A glycine, the second of two in a row, sits in a small loop of the PAN domain of Arabidopsis thaliana G-type lectin S-receptor-like serine/threonine-protein kinase B120. Flanked by valine and isoleucine, the pair offers a binder bare backbone between hydrophobic side chains.

Target sequence: CERNISVGEDEFLTLKSVKLPDFEIPEHNLVDPEDCRERCLRNCSCNAYSLVGGIGCMIWNQDLVDLQQFEAGGSSLHIRLA

Starting antibody Fv: VH: QVQLQQSGPRLVRPSQTLSLTCAISGDSVNKDYSVWSWIRQSPSRGLEWLGRTAYYKQFYNYYAVSVKSRITVNPDTSRNQFTLQLNSVTPEDTALYYCARLLTTDDNAVYEGYWGQGTLVTVSS VL: QSALTQPASVSGSPGQSITISCTGTSSNIGNRNFGSWYQQHPDKAPKVLLYDVSKRPSGVSSRFSGSKSGNTASLTISGLQAEDQADYHCSSYARNNQRVFGGGTKLTVL

Structure prediction before any mutation:
């Protein structure tokens, strides 16, 4: 899998306090942030990931639809740069 | 304030099914990001996680490997409760059973912040 | 068999500091920051003391602190008091989304 990565930049942008987008794909066995991040990086279609307490890793393999940012609450969403 | 009230039988015969109910007040079982679990405690094994149901747009269930073939955790939105069903019990399933609500904090924190009162279940002939 | 190993008992005198250990593997303790600790008095449900290794929920005394080194998490209770006499449990997450607990430690205050 080859995907452009900005030199000298983080590979993901973190948005806090969001309503997570539609069409999540759970990765039930992954609960560690670094494992979730790596799973997304290894998948060229992956555009974002999040960790949801009690469920674990979720990834998004398409354009992010119905994303909303709250003043408080919600989850952190890590959006892939490039 | 979240409160968890347990109910169910205290004596179950071997090979039968143990069923316990945890009624929820102060929150909804299907609140986004909510996590509800069953944990048991015995003198010989200490605290033992059994399973959980977690809600985000739908319920996701996860079970301890040791009981995975025998356990079901069922959320019930209409009654605002969740149940434990453990099939084919043996005396080794004798324990004090707790339901709990897990709390999440900023990234990745999940811990049992609210506990039910506990139900002592004896499996015996 | 508990996935996390704790000593069966520890003891201390009032005013002392004591430490309770919780040893696991790299996959549940060493490479993770999910460790939590619970205090349990007789006939009571456990009560959380620490989460994410070292964080205290509101209302928990600063006498309770936590740390991790290698595959061992530690709970330290400073200024030991008679009311600290209780059982203490550690917990974490393991592979395949498994919640794991230690076997528990009985703290006696002499």
């Amino acid at each position: 899998c080859e995907r452009n990565i900005s030199v000298g930049e983080d590979e993901f942008l973190t948005l806090k306090s969001v309503k997570l987008p539609d069409f999540e794909i759970p990765e039930h066995n992954l609960v560690d942030p670094e494992d979730c991040r790596e799973r997304c990086l290894r998948n060229c279609s992956c555009n974002a990931y999040s960790l949801v307490g009690g469920i674990g890793c979720m990834i998004w393999n398409q354009d992010l639809v119905d994303l909303q940012q709250f003043e408080a609450g919600g989850s952190s969403l890590h959006i892939r740069l490039a | 304030q979240v409160q968890l009230q347990q109910s169910g039988p205290r004596l179950v015969r071997p090979s039968q099914t143990l069923s316990l109910t945890c009624a929820i007040s102060g929150d909804s079982v299907n609140k986004d990001y909510s996590v509800w679990s069953w944990i048991r405690q015995s003198p010989s094994r200490g605290l033992e996680w059994l399973g959980r149901t977690a809600y985000y747009k739908q319920f996701y269930n996860y079970y301890a490997v040791s009981v995975k073939s025998r356990i079901t955790v069922n959320p019930d939105t209409s009654r605002n409760q969740f149940t434990l069903q453990l099939n084919s019990v043996t005396p080794e399933d004798t324990a004090l059973y707790y339901c709990a609500r897990l709390l999440t904090t900023d990234d990745n924190a999940v811990y049992e912040g609210y506990w039910g009162q506990g139900t002592l279940v004896t499996v015996s002939s | 068999q508990s996935a996390l190993t704790q000593p069966a008992s520890v003891s201390g005198s009032p005013g002392q500091s004591i430490t309770i250990s919780c040893t696991g593997t790299s996959s549940n303790i060493g490479n993770r920051n999910f460790g939590s600790w619970y205090q349990q008095h007789p006939d009571k449900a456990p009560k959380v003391l620490l989460y994410d290794v070292s964080k205290r929920p509101s209302g928990v005394s600063s006498r309770f602190s936590g740390s991790k080194s290698g595959n061992t998490a530690s709970l330290t209770i400073s200024g030991l008091q008679a009311e600290d006499q209780a059982d203490y449990h550690c917990s974490s997450y393991a592979r395949n989304n498994q919640r794991v607990f230690g076997g528990g430690t009985k703290l006696t205050v002499l």

All structures and binding changes here were computed from modelled interfaces, and none was measured. Numbering runs sequentially along each chain. Antibody residues are marked VH or VL, and unmarked residues belong to the target.

At the start, VH Val35, VH Arg52, VH Thr104 and VH Val110 surrounded the glycines, Gly53 and Gly54. VH Tyr60 and VH Tyr62 covered His28 and Ile55, while VH Lys57 paired with Asp22 and Glu24. Each candidate was compared with the parent sequence, the best design up to that point.

The first candidate combined VH Tyr56His with VH Asn108Trp, and predicted affinity stayed about the same. The tyrosine had rested on Leu20 and Met58 and hydrogen-bonded to the Leu20 backbone. Histidine kept Met58 but bonded to Glu24 instead. Tryptophan covered Pro33 and Leu51, where asparagine had only grazed Leu51, so gains and losses may have cancelled.

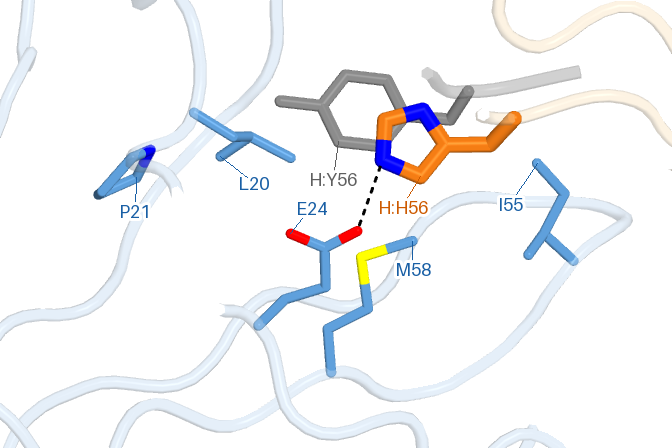
VH Tyr56His is shown with the old side chain gray, the new one orange, and target Leu20, Glu24 and Met58 among the residues in blue. These views use one predicted model apiece and draw its polar contacts as dashes; the text follows the consensus of the predictions, so the two can differ.

Pairing VH Tyr33Ile with VH Asn108Trp also left computed binding level. Isoleucine kept the tyrosine's contacts with Val52 and Ser75 but lost Gly74. Tryptophan now spread across the glycine loop and bonded to the Val31 backbone, while VH Arg52 and VH Thr104 lost packing on the glycines. The large ring perhaps just replaced existing contacts.

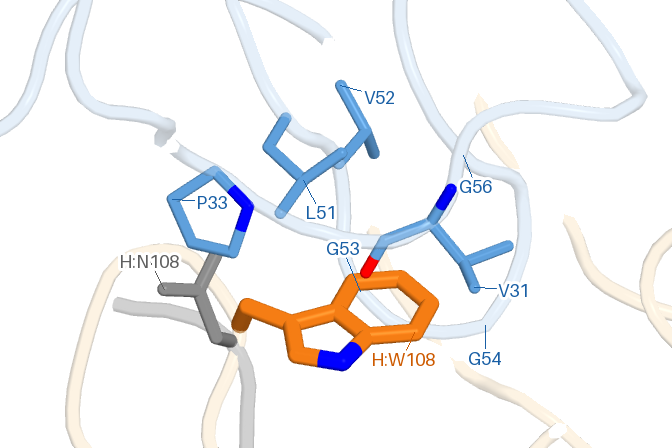
VH Asn108Trp is shown with target Val31, Pro33 and Leu51 through Gly54.

VH Asp106Glu, tried alone, made no clear difference in the prediction. Aspartate had lacked a stable partner, whereas glutamate, one methylene longer, hydrogen-bonded to Ser17. A single surface hydrogen bond may barely repay the cost of displacing water.

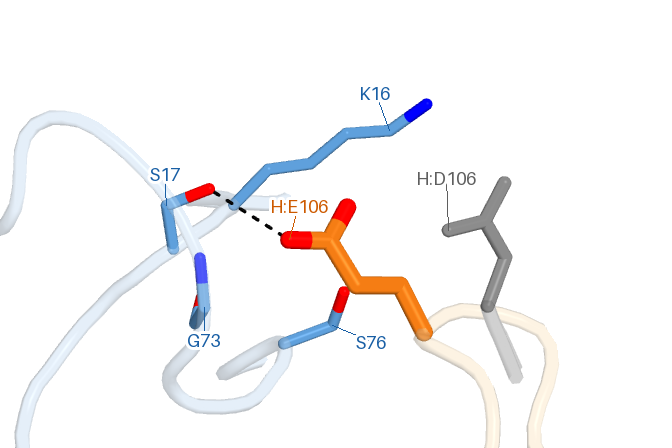
VH Asp106Glu appears beside target Lys16, Ser17, Gly73 and Ser76.

With VH Val35Thr, the predicted effect was neutral. Threonine, similar to valine in shape, stayed against Gly54 and added a hydrogen bond to the Gly53 backbone. VH Tyr62 lost its bond to the Ile55 backbone, possibly offsetting that gain.

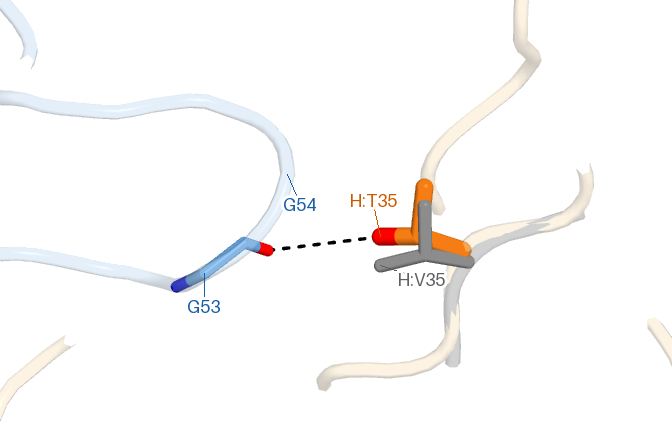
VH Val35Thr is drawn with target Gly53 and Gly54.

VL Asn96Ser came out even in the prediction. Both small polar residues only brushed Asn29, so there was probably little to gain or lose.

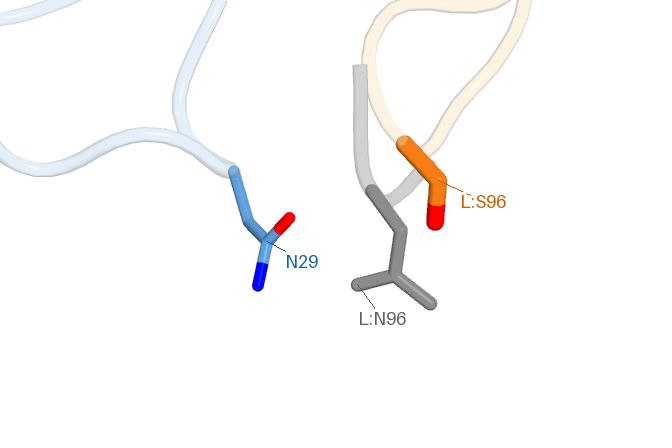
VL Asn96Ser is shown beside target Asn29.

The next candidate carried VH Arg52Gln, VH Ala54Leu, VH Lys57Phe and VH Asp107His, and computed binding went down sharply. The original residues had, respectively, bonded to the Gly54 backbone, packed against Ile55, formed salt bridges with Asp22 and Glu24, and skimmed Ser76. The mutant could not be placed reliably, so its contacts are unknown. Lost polar partners and crowding near Ile55 are plausible causes, but no mutation was isolated.

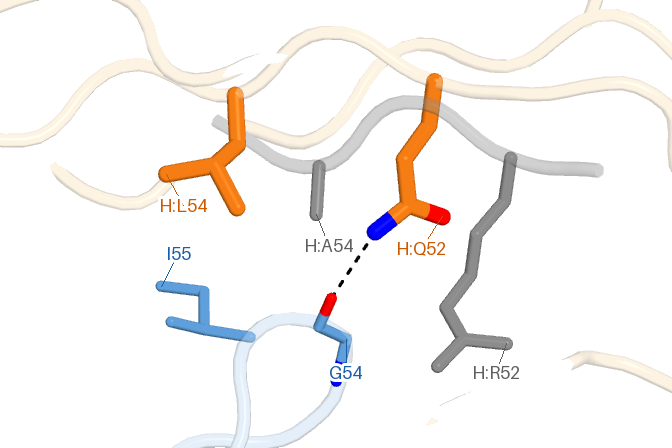
VH Ala54Leu and VH Arg52Gln appear with target Gly54 and Ile55.

Together, VH Lys57Asn, VH Asn108Glu, VL Arg32Ile and VL Asn97Tyr left predicted affinity essentially unchanged. VH Asn57 replaced two salt bridges with a hydrogen bond to Glu24, while VH Glu108 and VL Ile32 made little or no contact. VL Asn97 had bonded to the backbones of His28 and Ile55, whereas tyrosine lay across the glycine loop and bonded to Gly54. The antibody shifted, and a new salt bridge from VL Arg95 to Asp32 may have compensated for the losses.

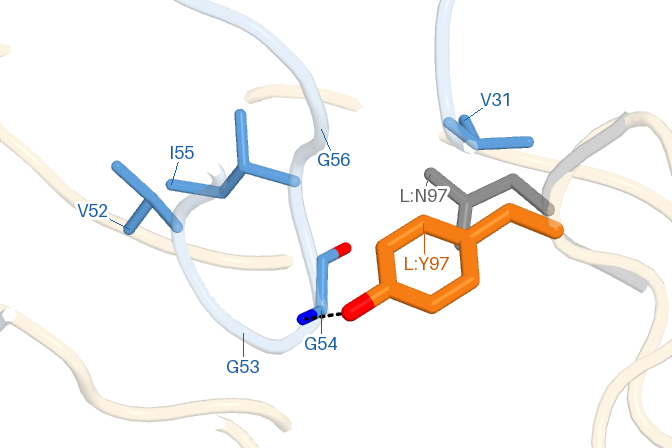
VL Asn97Tyr is shown with target Val31 and Val52 through Gly56, with the old binder laid onto the new pose.

When VH Asp106Glu was combined with VL Asn31Arg, predicted affinity increased. The glutamate packed against Lys16 and Ser17 and hydrogen-bonded to Ser17, while its backbone bonded to Ser76. Arginine turned a faint touch on Asp32 into salt bridges with Asp32 and Asp35, a good match for this acidic patch. Since the glutamate alone had been neutral, the gain probably depended on the arginine or on the pairing. This became the parent sequence.

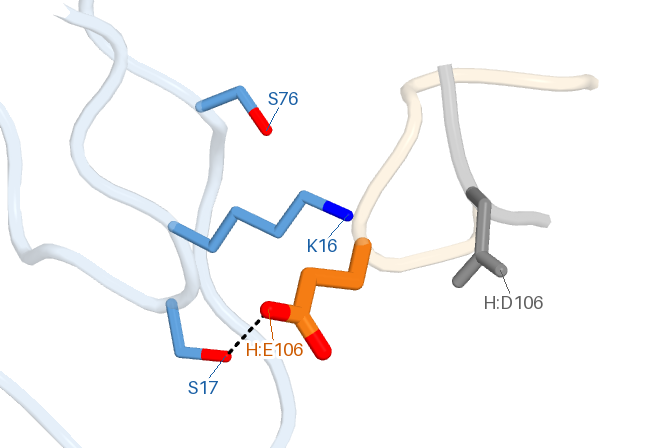
VH Asp106Glu is drawn with target Lys16, Ser17 and Ser76.

A candidate with VH Tyr60Gln, VH Val110Leu, VL Arg31Tyr and VL Asn97Met came out far behind in the prediction. Glutamine gave up the ring's packing on Pro26, His28 and Ile55. VL Tyr31 offered Asp32 a hydrogen bond but no charge, and methionine lost the bonds to the His28 and Ile55 backbones. Leucine reached Gly54, but the antibody shifted and VH Arg52 let go of that glycine. Several of these losses may have contributed.

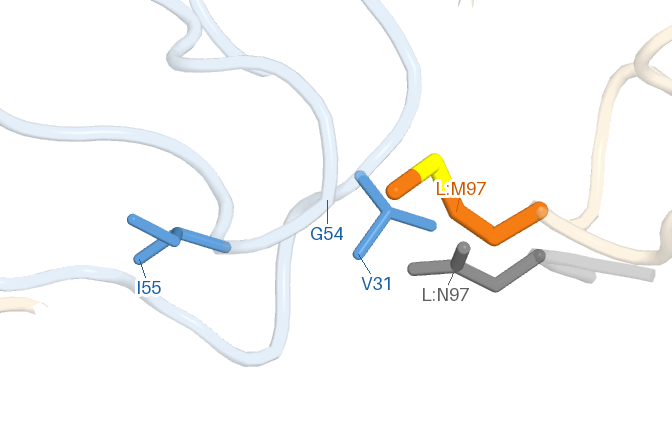
VL Asn97Met appears with target Val31, Gly54 and Ile55, with the old binder superimposed on the new pose.

For VH Asn108Gly with VL Tyr93Leu, VL Ala94Ile and VL Arg95Ser, computed binding went up. Glycine surrendered packing on Leu51, and leucine traded a bond to the Gly54 backbone for hydrophobic contact with Val31. The isoleucine and serine made only glancing contacts. Nearby, VH Glu106 and VH Asp107 gained hydrogen bonds with Ser76, suggesting that their loop had settled closer, although no single mutation can be credited. All four entered the parent sequence.

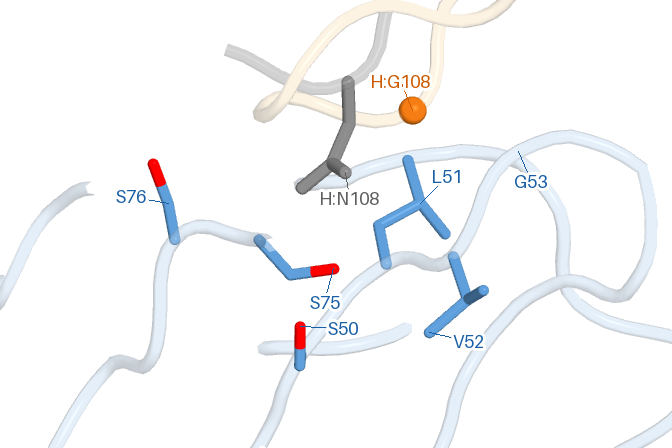
VH Asn108Gly is shown with target Ser50 through Gly53, Ser75 and Ser76.

The set VH Tyr56Phe, VH Gly108Ile, VH Val110Leu and VL Asn97Gln was expected to hurt binding. Lacking a hydroxyl, phenylalanine lost the bond to the Leu20 backbone, though it added packing on Val52 and Met58. Isoleucine met Leu51, leucine reached Gly54, and glutamine kept both of the asparagine's backbone bonds. However, VH Tyr62 lost its His28 packing and Ile55 bond, so the added bulk may have disturbed the fit.

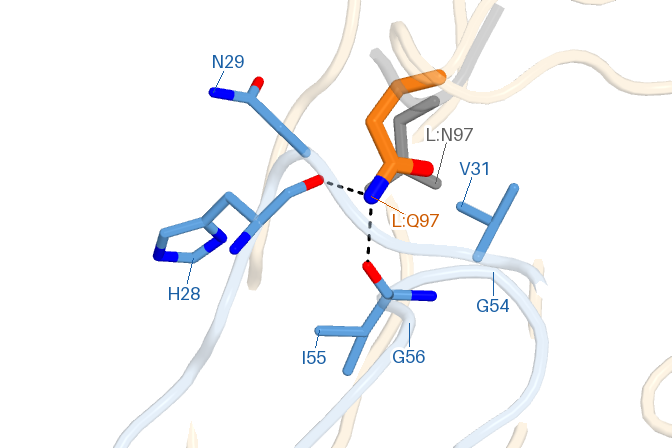
VL Asn97Gln is drawn with target His28, Val31 and Ile55.

Combining VH Leu102Glu, VH Ala109Gly, VL Asn96Gly and VL Asn97Gln had no clear predicted effect. VH position 102 remained without a steady contact, and VH Gly109 just reached Gly53. VL Gly96 preserved a backbone-to-backbone bond with Asn29, which needs no side chain. Glutamine held on to Ile55 but lost His28. None of these mutations was carried forward from this candidate.

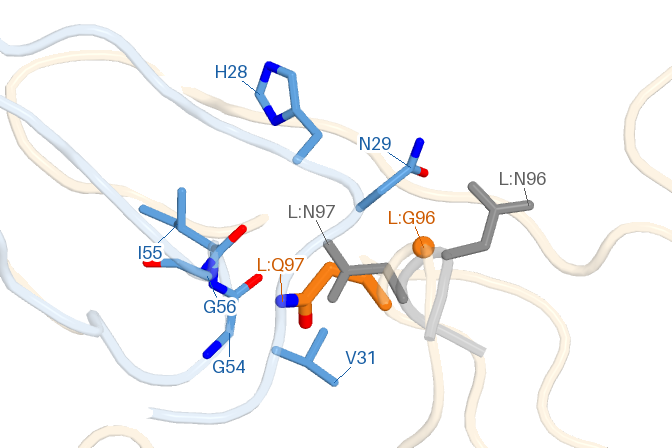
VL Asn97Gln and VL Asn96Gly appear with target His28, Asn29, Val31 and Ile55.

VL Arg31Ser left computed binding about where it was. Serine lost the packing on Asp32 and the salt bridge to Asp35, but neighbouring VL Arg32 took over both. The acidic patch apparently could use either arginine. The parent sequence kept VL Arg31.

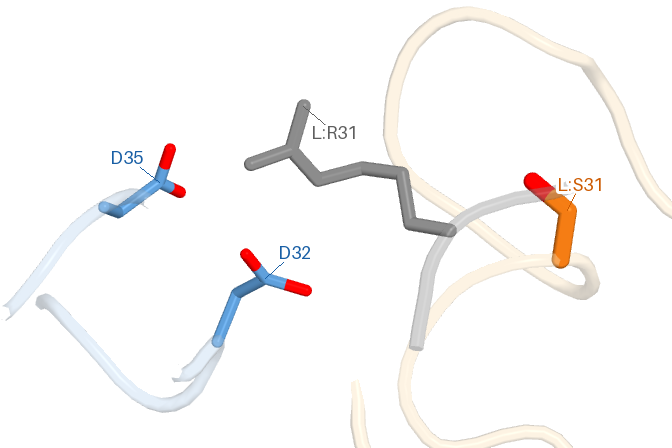
VL Arg31Ser is shown with target Asp32 and Asp35.

VH Val110Leu plus VL Asn97Gln drew level with the parent sequence in the prediction. Leucine sat on Gly53 as valine had, and glutamine retained only the Ile55 bond. Because this pair was tolerated, the earlier loss with VH Tyr56Phe and VH Gly108Ile probably involved one or both of those mutations.

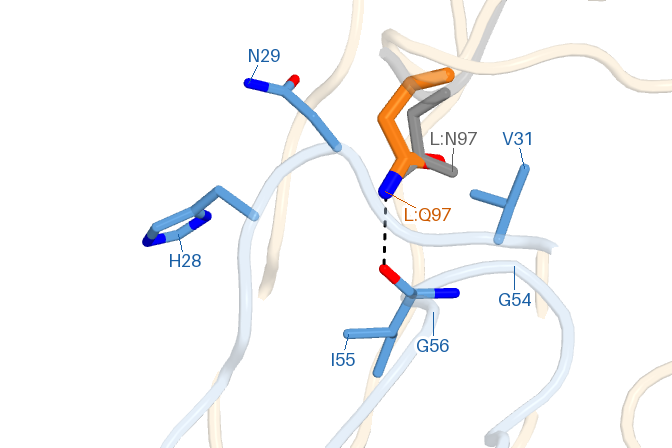
VL Asn97Gln appears beside target His28, Val31 and Gly54 through Gly56.

For VH Ala109Gly alone, the predicted effect was positive. Alanine had made no stable contact, and glycine only grazed Gly53, so direct contact explains little. Elsewhere, VH Glu106 gained a bond to the Gly73 backbone and VH Tyr56 reached Val52. Glycine may have let the loop relax, a benefit perhaps masked by its three companion mutations earlier. It joined the parent sequence.

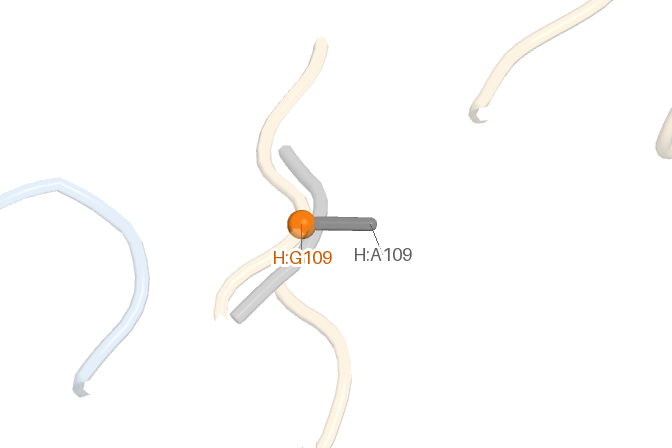
VH Ala109Gly is shown with no target residue near enough to draw.

With VH Leu102Met, VH Thr105Ile, VL Arg31Ser and VL Gln98Tyr, predicted affinity decreased greatly. None of the new residues held a steady contact, and of the old ones only the arginine had brushed the target, at Asp32. VH Tyr33, VH Tyr56 and VH Tyr60 lost interactions with Ser75, Val52 and Pro26, respectively, though the first two gained others. These contacts do not explain so large a drop.

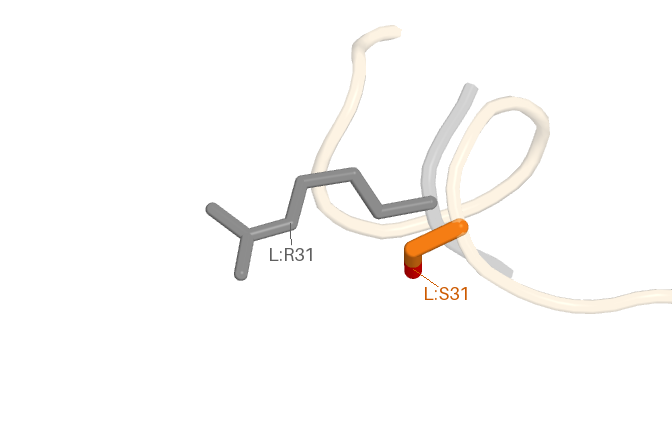
VL Arg31Ser is shown with the old binder laid onto the new pose and no target residue close enough to draw.

The best design overall was the one made by adding VH Ala109Gly alone, and it came out far ahead of the start in the prediction. It also carried VH Asp106Glu, VH Asn108Gly, VL Asn31Arg, VL Tyr93Leu, VL Ala94Ile and VL Arg95Ser.

Final sequence: VH: QVQLQQSGPRLVRPSQTLSLTCAISGDSVNKDYSVWSWIRQSPSRGLEWLGRTAYYKQFYNYYAVSVKSRITVNPDTSRNQFTLQLNSVTPEDTALYYCARLLTTEDGGVYEGYWGQGTLVTVSS VL: QSALTQPASVSGSPGQSITISCTGTSSNIGRRNFGSWYQQHPDKAPKVLLYDVSKRPSGVSSRFSGSKSGNTASLTISGLQAEDQADYHCSSLISNNQRVFGGGTKLTVL

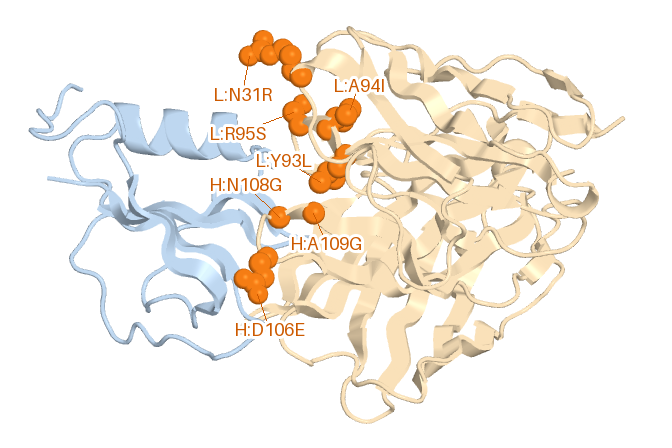
The whole final complex is shown with the target pale blue, the binder pale orange and the side chains that differ from the start as orange spheres.

Taken together, the predictions favored enclosing Gly53 and Gly54 with compact side chains at VH positions 35, 54, 104 and 110, with VH Arg52 bonding to the exposed backbone. Around that core, tyrosines at VH positions 33, 56, 60 and 62 covered Leu20, Pro26, His28, Val52 and Ile55. VL Leu93 met Val31, and VL Asn97 supplied backbone hydrogen bonds, with glutamine tolerated there. Positive side chains faced both acidic patches, VH Lys57 at Asp22 and Glu24 and an arginine at VL position 31 or 32 near Asp32.

The predictions also favored glutamate at VH position 106, reaching Ser17 and Gly73 through Ser76, when accompanied by glycines at VH positions 108 and 109. They gave no reward for candidates with extra bulk at VH positions 108 or 110. They argued against replacing several anchors at once, such as VH Arg52 with VH Lys57 or VH Tyr60 with VL Asn97, and against assuming that loop residues without target contacts are free to change.